Scientist: The surface this nanobody covers is mostly a set of strands on a metal ABC transporter ATPase from Burkholderia, possibly a single domain of it.

The target is: MGIWMQIAYFGFAGSTQLEAEASIHLMSLEQFSTHLAGCHLAIEAMDASTRQPRYDVRLDLIMRNGEFRPVPHMTGADPMDALERAFDLAERQLATTAGTGTHENRR

The starting nanobody is: QVQLQESGGGLVQAGGSLRLSCAASGTISSIAVSGWYRQAPGKEREFVATIFSGGNTYYADSVKGRFTISRDNAKNTVYLQMNSLKPEDTAVYYCAVRLWERSSDYSDEPYWGQGTQVTVSS

Here is the predicted structure of the unmutated complex.
């Protein structure tokens, strides 16, 4: 039983490196597969008229009950770093909603 | 802005079938995920089914094997085929969609329809 992911790119063509990195981060969410069905990941290259493009990473978690849980946007000049931060926050969000009443209990 | 219109609800005897439709109109880029939810009187809204742009589907346990979600991408319409209906399926059914959008158009909330009543008599 795997967690499904779909990726969309805006403002650039994307890369196989980004997809591979996202897949690695998705594996860290497998511990939540009883409640998490999948996610949608959007990566956008922002206004290139600036000296350095910035990237916006949006991650929507789709729970098995159909609930949409957007993770707050992560932005930065390095899309790999923003991607990592988005998945780190997703993991924290999922840990607090695992349903047993003891969130953030990670002894 | 996107507007969603549900249709296909009505009164049906237990064991019967209905097909709900949810048509999306307005400024539509691409539907990433669509879902059906329902709310019976005095209860919280509950999940029924979802379909992802990739075709994967998920169902609430209470409807598995009886309900089928599908979509027609050319018409920006999602369907819910409801078979073997039971009185406990009585509710207002809502569709919701999430679009693939640029950050300038992005919202934390999905788009919701206004709902269609389904009533199943015993």
């Amino acid at each position: 039983m795997g967690i499904w992911m779909q990726i969309a790119y805006f403002g650039f063509a994307g890369s196989t490196q980004l997809e591979a990195e996202a897949s690695i981060h998705l594996m860290s969410l497998e511990q939540f597969s009883t409640h998490l069905a999948g996610c949608h990941l959007a990566i956008e290259a922002m206004d290139a008229s600036t000296r350095q493009p910035r990237y916006d990473v949006r991650l929507d978690l789709i729970m098995r009950n159909g609930e949409f849980r957007p993770v707050p946007h992560m932005t930065g000049a390095d899309p790999m770093d923003a991607l990592e931060r988005a998945f780190d926050l997703a993991e924290r969000q999922l840990a607090t909603t695992a349903g047993t009443g003891t969130h953030e209990n990670r002894r | 802005q996107v507007q969603l219109q549900e249709s296909g609800g009505g009164l049906v005897q237990a064991g019967g079938s209905l097909r709900l439709s949810c048509a999306a109109s307005g400024t539509i880029s691409s539907i990433a995920v669509s879902g059906w939810y329902r709310q019976a009187p005095g209860k919280e809204r509950e999940f029924v089914a979802t379909i992802f742009s990739g075709g994967n589907t998920y169902y609430a346990d209470s409807v598995k094997g009886r309900f089928t979600i599908s979509r027609d991408n050319a018409k920006n319409t999602v369907y819910l085929q409801m078979n073997s209906l039971k009185p406990e399926d009585t509710a207002v059914y809502y569709c919701a969609v999430r679009l693939w959008e640029r950050s300038s158009d992005y919202s934390d909330e999905p788009y919701w329809g206004q709902g269609t009543q389904v009533t199943v008599s015993s």

Numbering runs sequentially along each chain, without an antibody scheme. How do we judge a substitution?

Colleague: Each candidate is compared with the running best. The structures and the changes in binding all come from a computational model, and none is measured.

Scientist: What do S103->G, D105->E and E109->D in the binder's CDR3 do?

Colleague: The modelled interface deteriorates, and no reliable pose emerges. Of these, only S103 had a steady contact, a backbone hydrogen bond to target E44. Glycine may loosen the loop, though its effect isn't isolated.

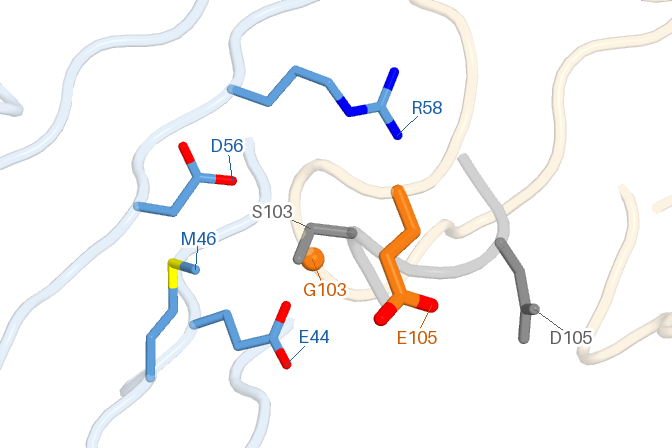
S103->G and D105->E near target E44, M46, D56 and R58, with old side chains gray, new ones orange and target residues blue. Only one of the repeated predictions is pictured each time, with dashes for its possible hydrogen bonds; the description keeps to bonds found in a majority of the models.

Scientist: And Y58->L in CDR2, with E101->V and R102->T in CDR3?

Colleague: The modelled interface improves greatly, making this the running best. L58 keeps target A37 and adds R64. V101 lies against target R58, replacing a backbone hydrogen bond, while T102 keeps F10 but gives up the salt bridge to E44. The pose shifts, bringing binder W100 onto F10 and G54 into a backbone bond with Q6. Compact side chains may seat better, but no single substitution can take the credit.

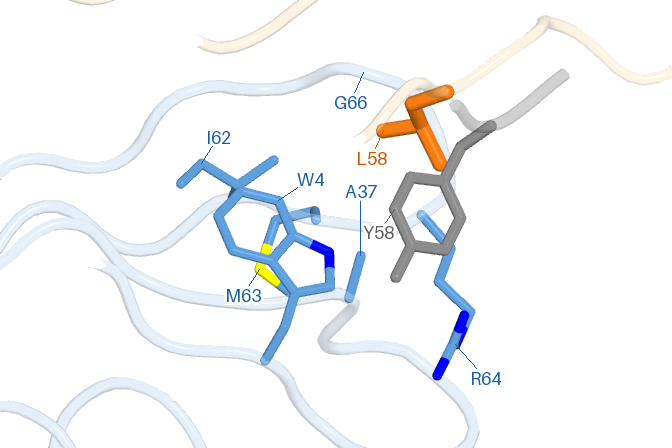
Y58->L beside target A37, I62 and R64.

Scientist: What about A32->K in CDR1, plus R98->F and Y106->A in CDR3?

Colleague: The modelled interface deteriorates sharply, with no dependable pose. Previously A32 grazed target H40, R98 touched F68, and Y106 hydrogen-bonded to D56 while contacting R58 and H73. Alanine cannot offer that reach, although any of the three could be responsible.

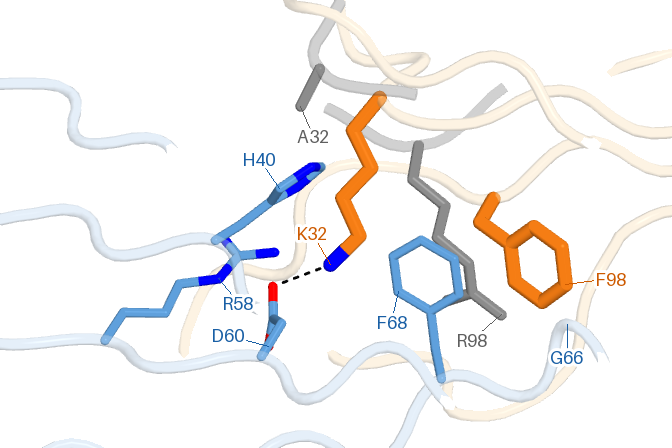
R98->F and A32->K near target H40, D60 and F68.

Scientist: How does T50->M in CDR2 fare alone?

Colleague: It improves the modelled interface and is carried forward. Threonine had no steady partner, whereas methionine reaches target G66 and F68. Its longer, flexible, nonpolar side chain probably fills space beside the aromatic ring.

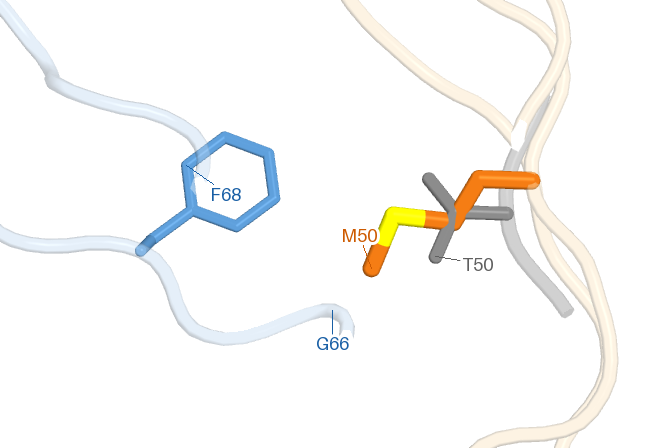
T50->M beside target G66 and F68.

Scientist: Suppose we add A32->T, W100->Y and T102->H.

Colleague: The modelled interface deteriorates badly. In CDR3, W100 spanned target Q6, A8, F10, H40 and A42, and tyrosine retains only F10 and A42. T32 meets H40 and H102 stays on F10, but binder S103 loses its backbone bond to E44. The smaller ring at 100 is a plausible cause.

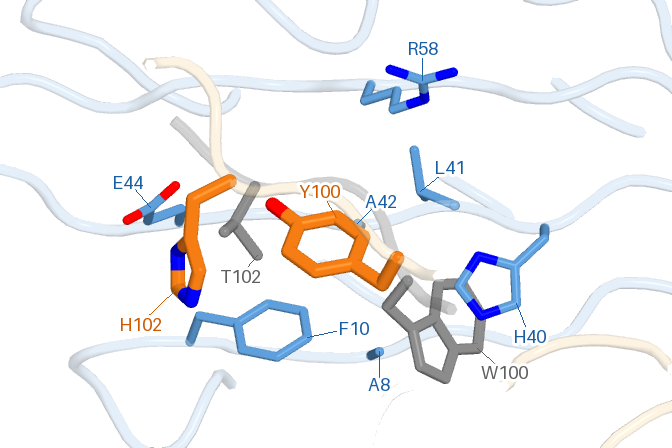
W100->Y and T102->H among target A8, F10, H40, A42 and E44.

Scientist: And F52->T in CDR2, together with W100->I and Y106->R?

Colleague: There is a large deterioration in the modelled interface. T52 keeps target W4 but loses H40 and I62, I100 holds only F10 and H40, and R106 lets go of D56 and H73. Removing these aromatic rings together likely leaves too much of the strands uncovered.

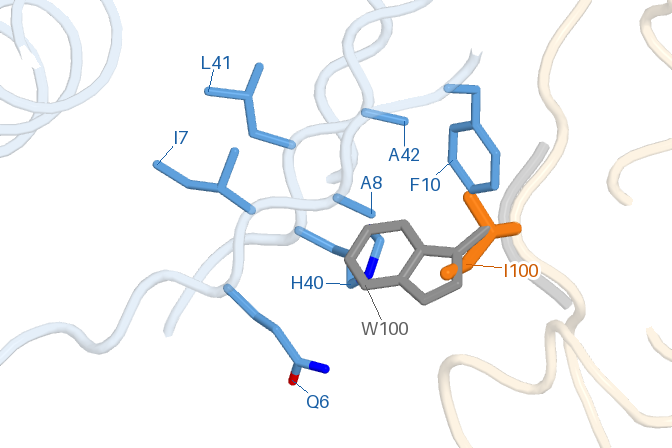
W100->I over target Q6, A8, F10, H40 and A42.

Scientist: What does R98->F do by itself?

Colleague: The modelled interface deteriorates severely. Both residues touch target F68, so the contacts don't explain it. Arginine formed a salt bridge with target D60 in the starting design, so its charge may still matter.

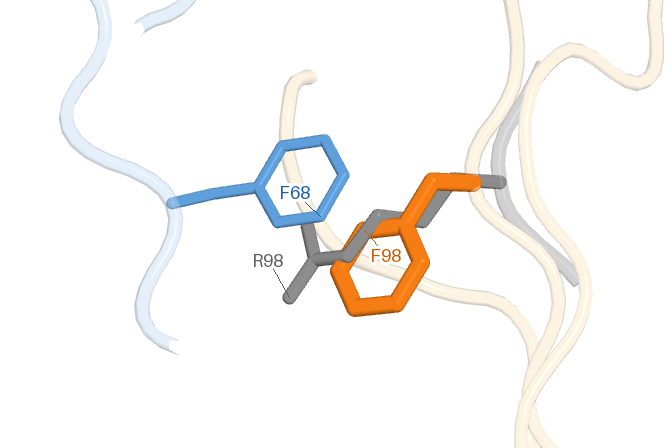
R98->F beside target F68.

Scientist: And F52->Y alone?

Colleague: That hydroxyl makes the modelled interface deteriorate steeply. Tyrosine keeps target W4 and H40 but loses I62, and a hydrogen bond gained from framework Y37 to the target's G66 backbone doesn't compensate. I infer that a polar tip fits poorly in this hydrophobic spot.

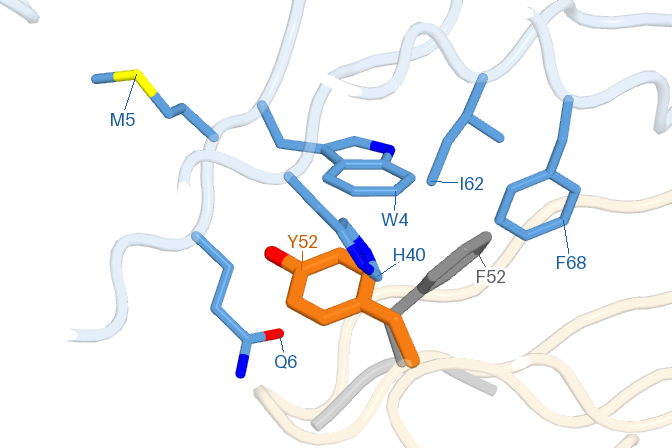
F52->Y among target W4, H40 and I62.

Scientist: How about S53->T in CDR2, with R98->G and S103->G?

Colleague: The modelled interface deteriorates greatly. T53 gains a backbone bond to target Q6, but G98 loses F68. G103 keeps the backbone bond to E44 while losing serine's side-chain bond and its contact with M46. The glycines may also leave CDR3 too floppy.

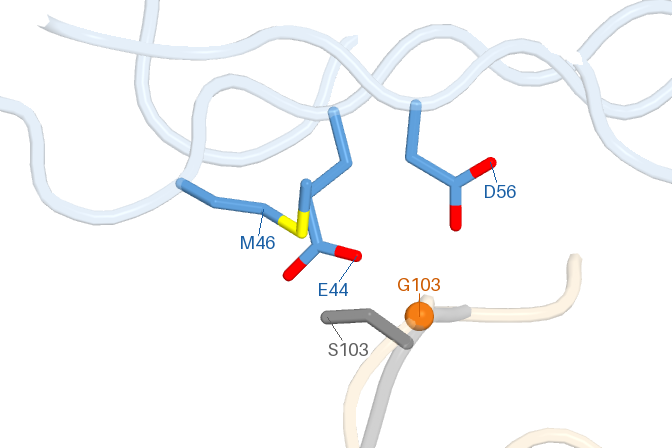
S103->G near target E44, M46 and D56.

Scientist: What follows from V33->W in CDR1, with Y106->S and D108->L in CDR3?

Colleague: The modelled interface deteriorates. W33 adds target H40 to F68, but binder M50 loses F68, perhaps crowded out. S106 drops D56 and H73, and L108 trades a salt bridge with target R58 for glancing contacts. Binder R98 regains its bridge to D60, which isn't enough.

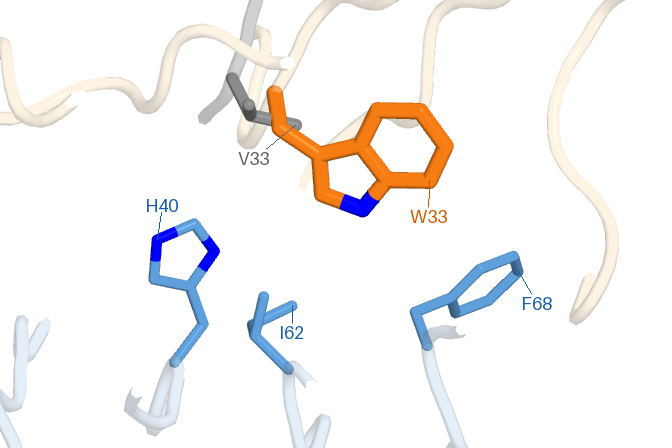
V33->W near target H40, I62 and F68.

Scientist: And A32->H, T102->N and D108->I?

Colleague: Here the modelled interface deteriorates too. H32 only brushes target Q6, N102 stays on F10, and binder G54 loses its bond to Q6. Isoleucine, like leucine, cannot form the salt bridge with target R58, a shared loss that suggests the acid at 108 is useful.

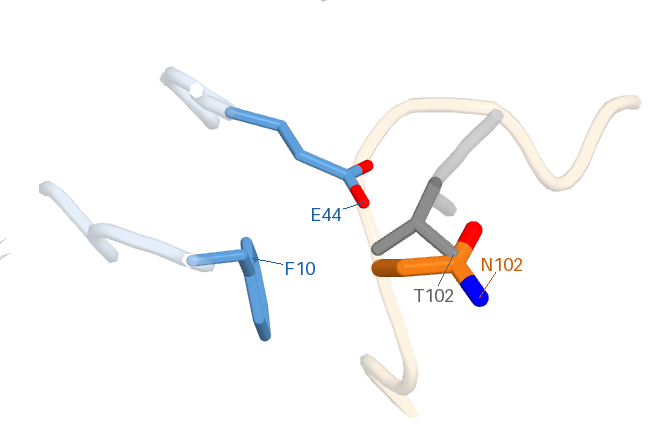
T102->N beside target F10 and E44.

Scientist: What about G54->Q and N56->Y in CDR2, with S103->A?

Colleague: The modelled interface improves, and all three join the running best. Q54 keeps the backbone bond to target Q6 and also rests against it, while Y56 stays on W4. A103 loses serine's side-chain bond but keeps the backbone bond to E44, and touches M46 and D56. Binder A32 and F52 now engage Q6 too, and W100 reaches I7. A closer fit around Q6 may explain the gain.

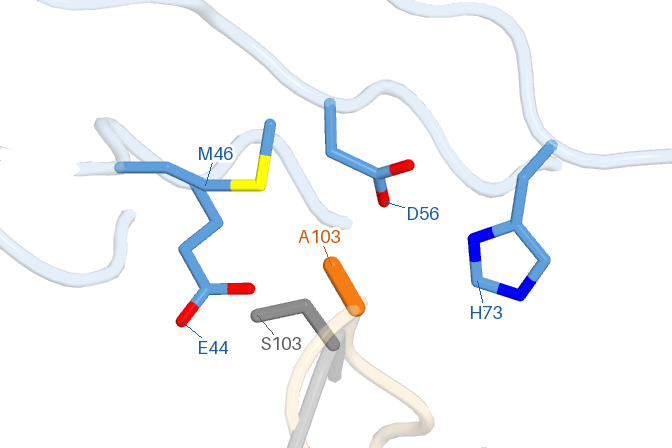
S103->A near target E44, M46 and D56.

Scientist: Does S107->N in CDR3 matter?

Colleague: The modelled interface is essentially unchanged, so serine stays. Neither residue has a steady target contact, and new hydrogen bonds from binder S104 to target E44 bring no clear advantage.

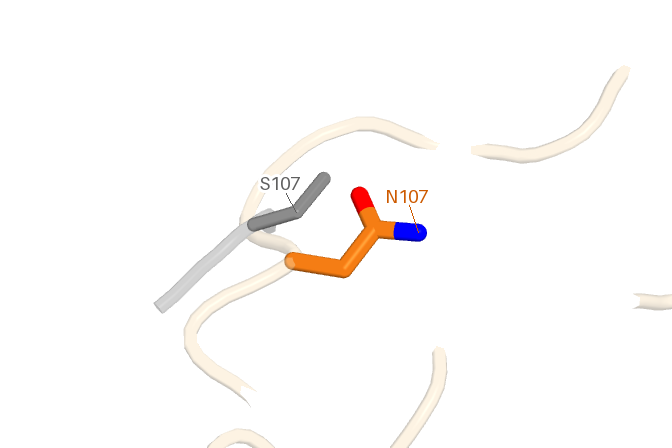
S107->N, with no target residue close enough to draw.

Scientist: And S53->N, R98->P and S104->V?

Colleague: The modelled interface deteriorates heavily. N53 keeps only the backbone bond to target Q6, P98 still touches F68, and V104 skims E44 as serine did. The pose shifts, and binder W100 leaves Q6, I7 and A8. Proline may bend the base of CDR3 unfavorably, though that isn't tested separately.

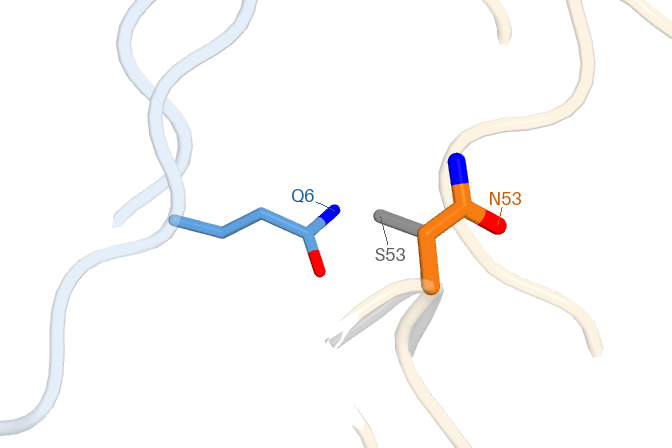
S53->N beside target Q6.

Scientist: What of E109->D on its own?

Colleague: The modelled interface holds about level, and glutamate is retained. This CDR3 position has no steady partner either way, so shortening the acid probably matters little.

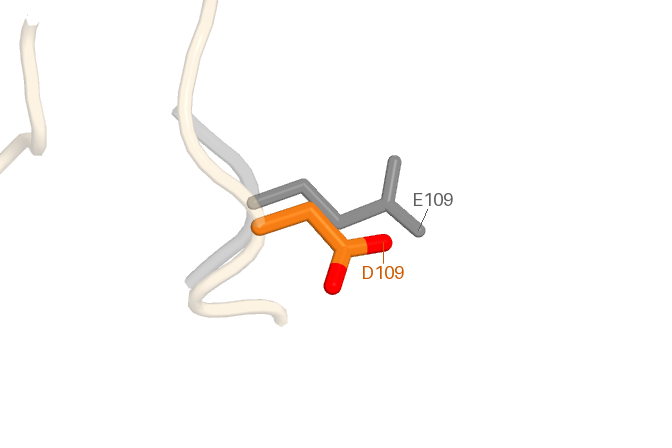
E109->D, with no target residue near enough to show.

Scientist: How do F52->M, S53->T and Y106->M fare?

Colleague: They leave the modelled interface much the same and aren't kept. M52 holds target W4 and Q6, exchanging I62 for H40. T53 keeps the backbone bond to Q6 without serine's side-chain bond, and M106 still meets H73. Methionine seems able to stand in for these rings, perhaps because it is sizeable and nonpolar.

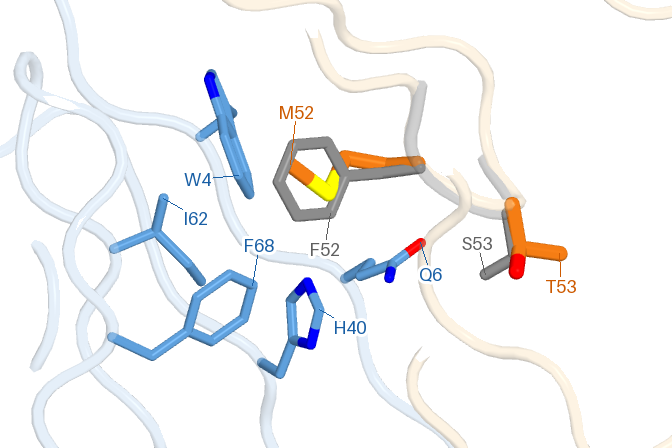
F52->M and S53->T near target W4, Q6, H40 and I62.

Scientist: And M50->W, A103->Q and S104->Q?

Colleague: The modelled interface shows no real change, so the running best stands. W50 keeps target G66 and F68 and adds a hydrogen bond to the G66 backbone. Q103 retains the backbone bond to E44 but loses M46 and D56, Q104 has no steady contact, and binder D108 loses its bridge to target R58. Gains and losses may cancel.

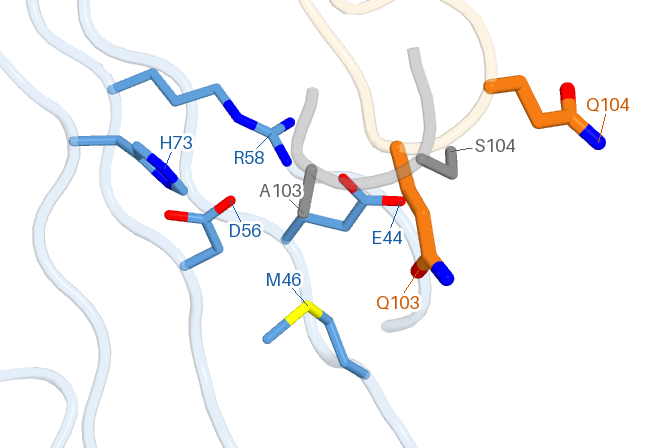
A103->Q and S104->Q near target E44, M46, D56 and R58.

Scientist: Which design comes out best overall?

Colleague: The one carrying T50->M, G54->Q, N56->Y, Y58->L, E101->V, R102->T and S103->A. Its modelled interface is confidently predicted and greatly improved over the start.

Its sequence is: QVQLQESGGGLVQAGGSLRLSCAASGTISSIAVSGWYRQAPGKEREFVAMIFSQGYTLYADSVKGRFTISRDNAKNTVYLQMNSLKPEDTAVYYCAVRLWVTASDYSDEPYWGQGTQVTVSS

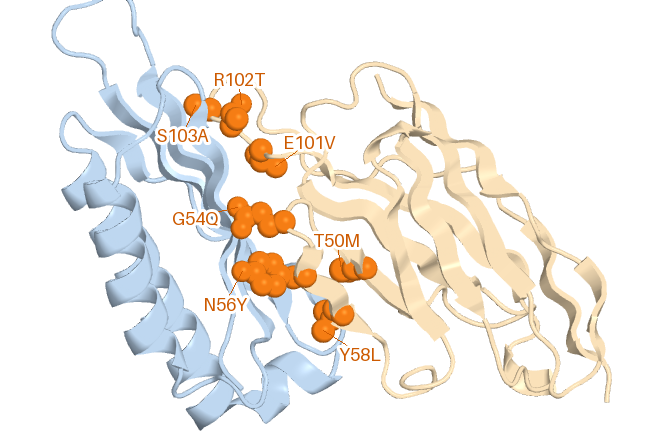
The final complex, with the target pale blue, the binder pale orange and the side chains that differ from the start as orange spheres.

Scientist: So what does this target want from a binder?

Colleague: The predictions favor broad nonpolar coverage of its strands, edged with hydrogen bonds. In CDR3, that means tryptophan at 100 across target Q6, I7, A8, F10 and H40, compact residues at 101 and 102, and alanine at 103, whose backbone bonds to E44. They also favor keeping arginine at 98, aspartate at 108 opposite target R58, and a sizeable side chain at 106 against H73.

In CDR2, they favor a large hydrophobic residue at 50 against target G66 and F68, and phenylalanine, or possibly methionine, at 52 against W4. Binder S53 and Q54 engage target Q6, Y56 covers W4, and L58 meets A37 and R64.

The clearest things to avoid are tyrosine at 52 and phenylalanine at 98, each costly alone. Smaller residues at 100, glycine or proline at 98, glycine at 103 and nonpolar residues at 108 also look unfavorable, though that evidence comes only from combined substitutions.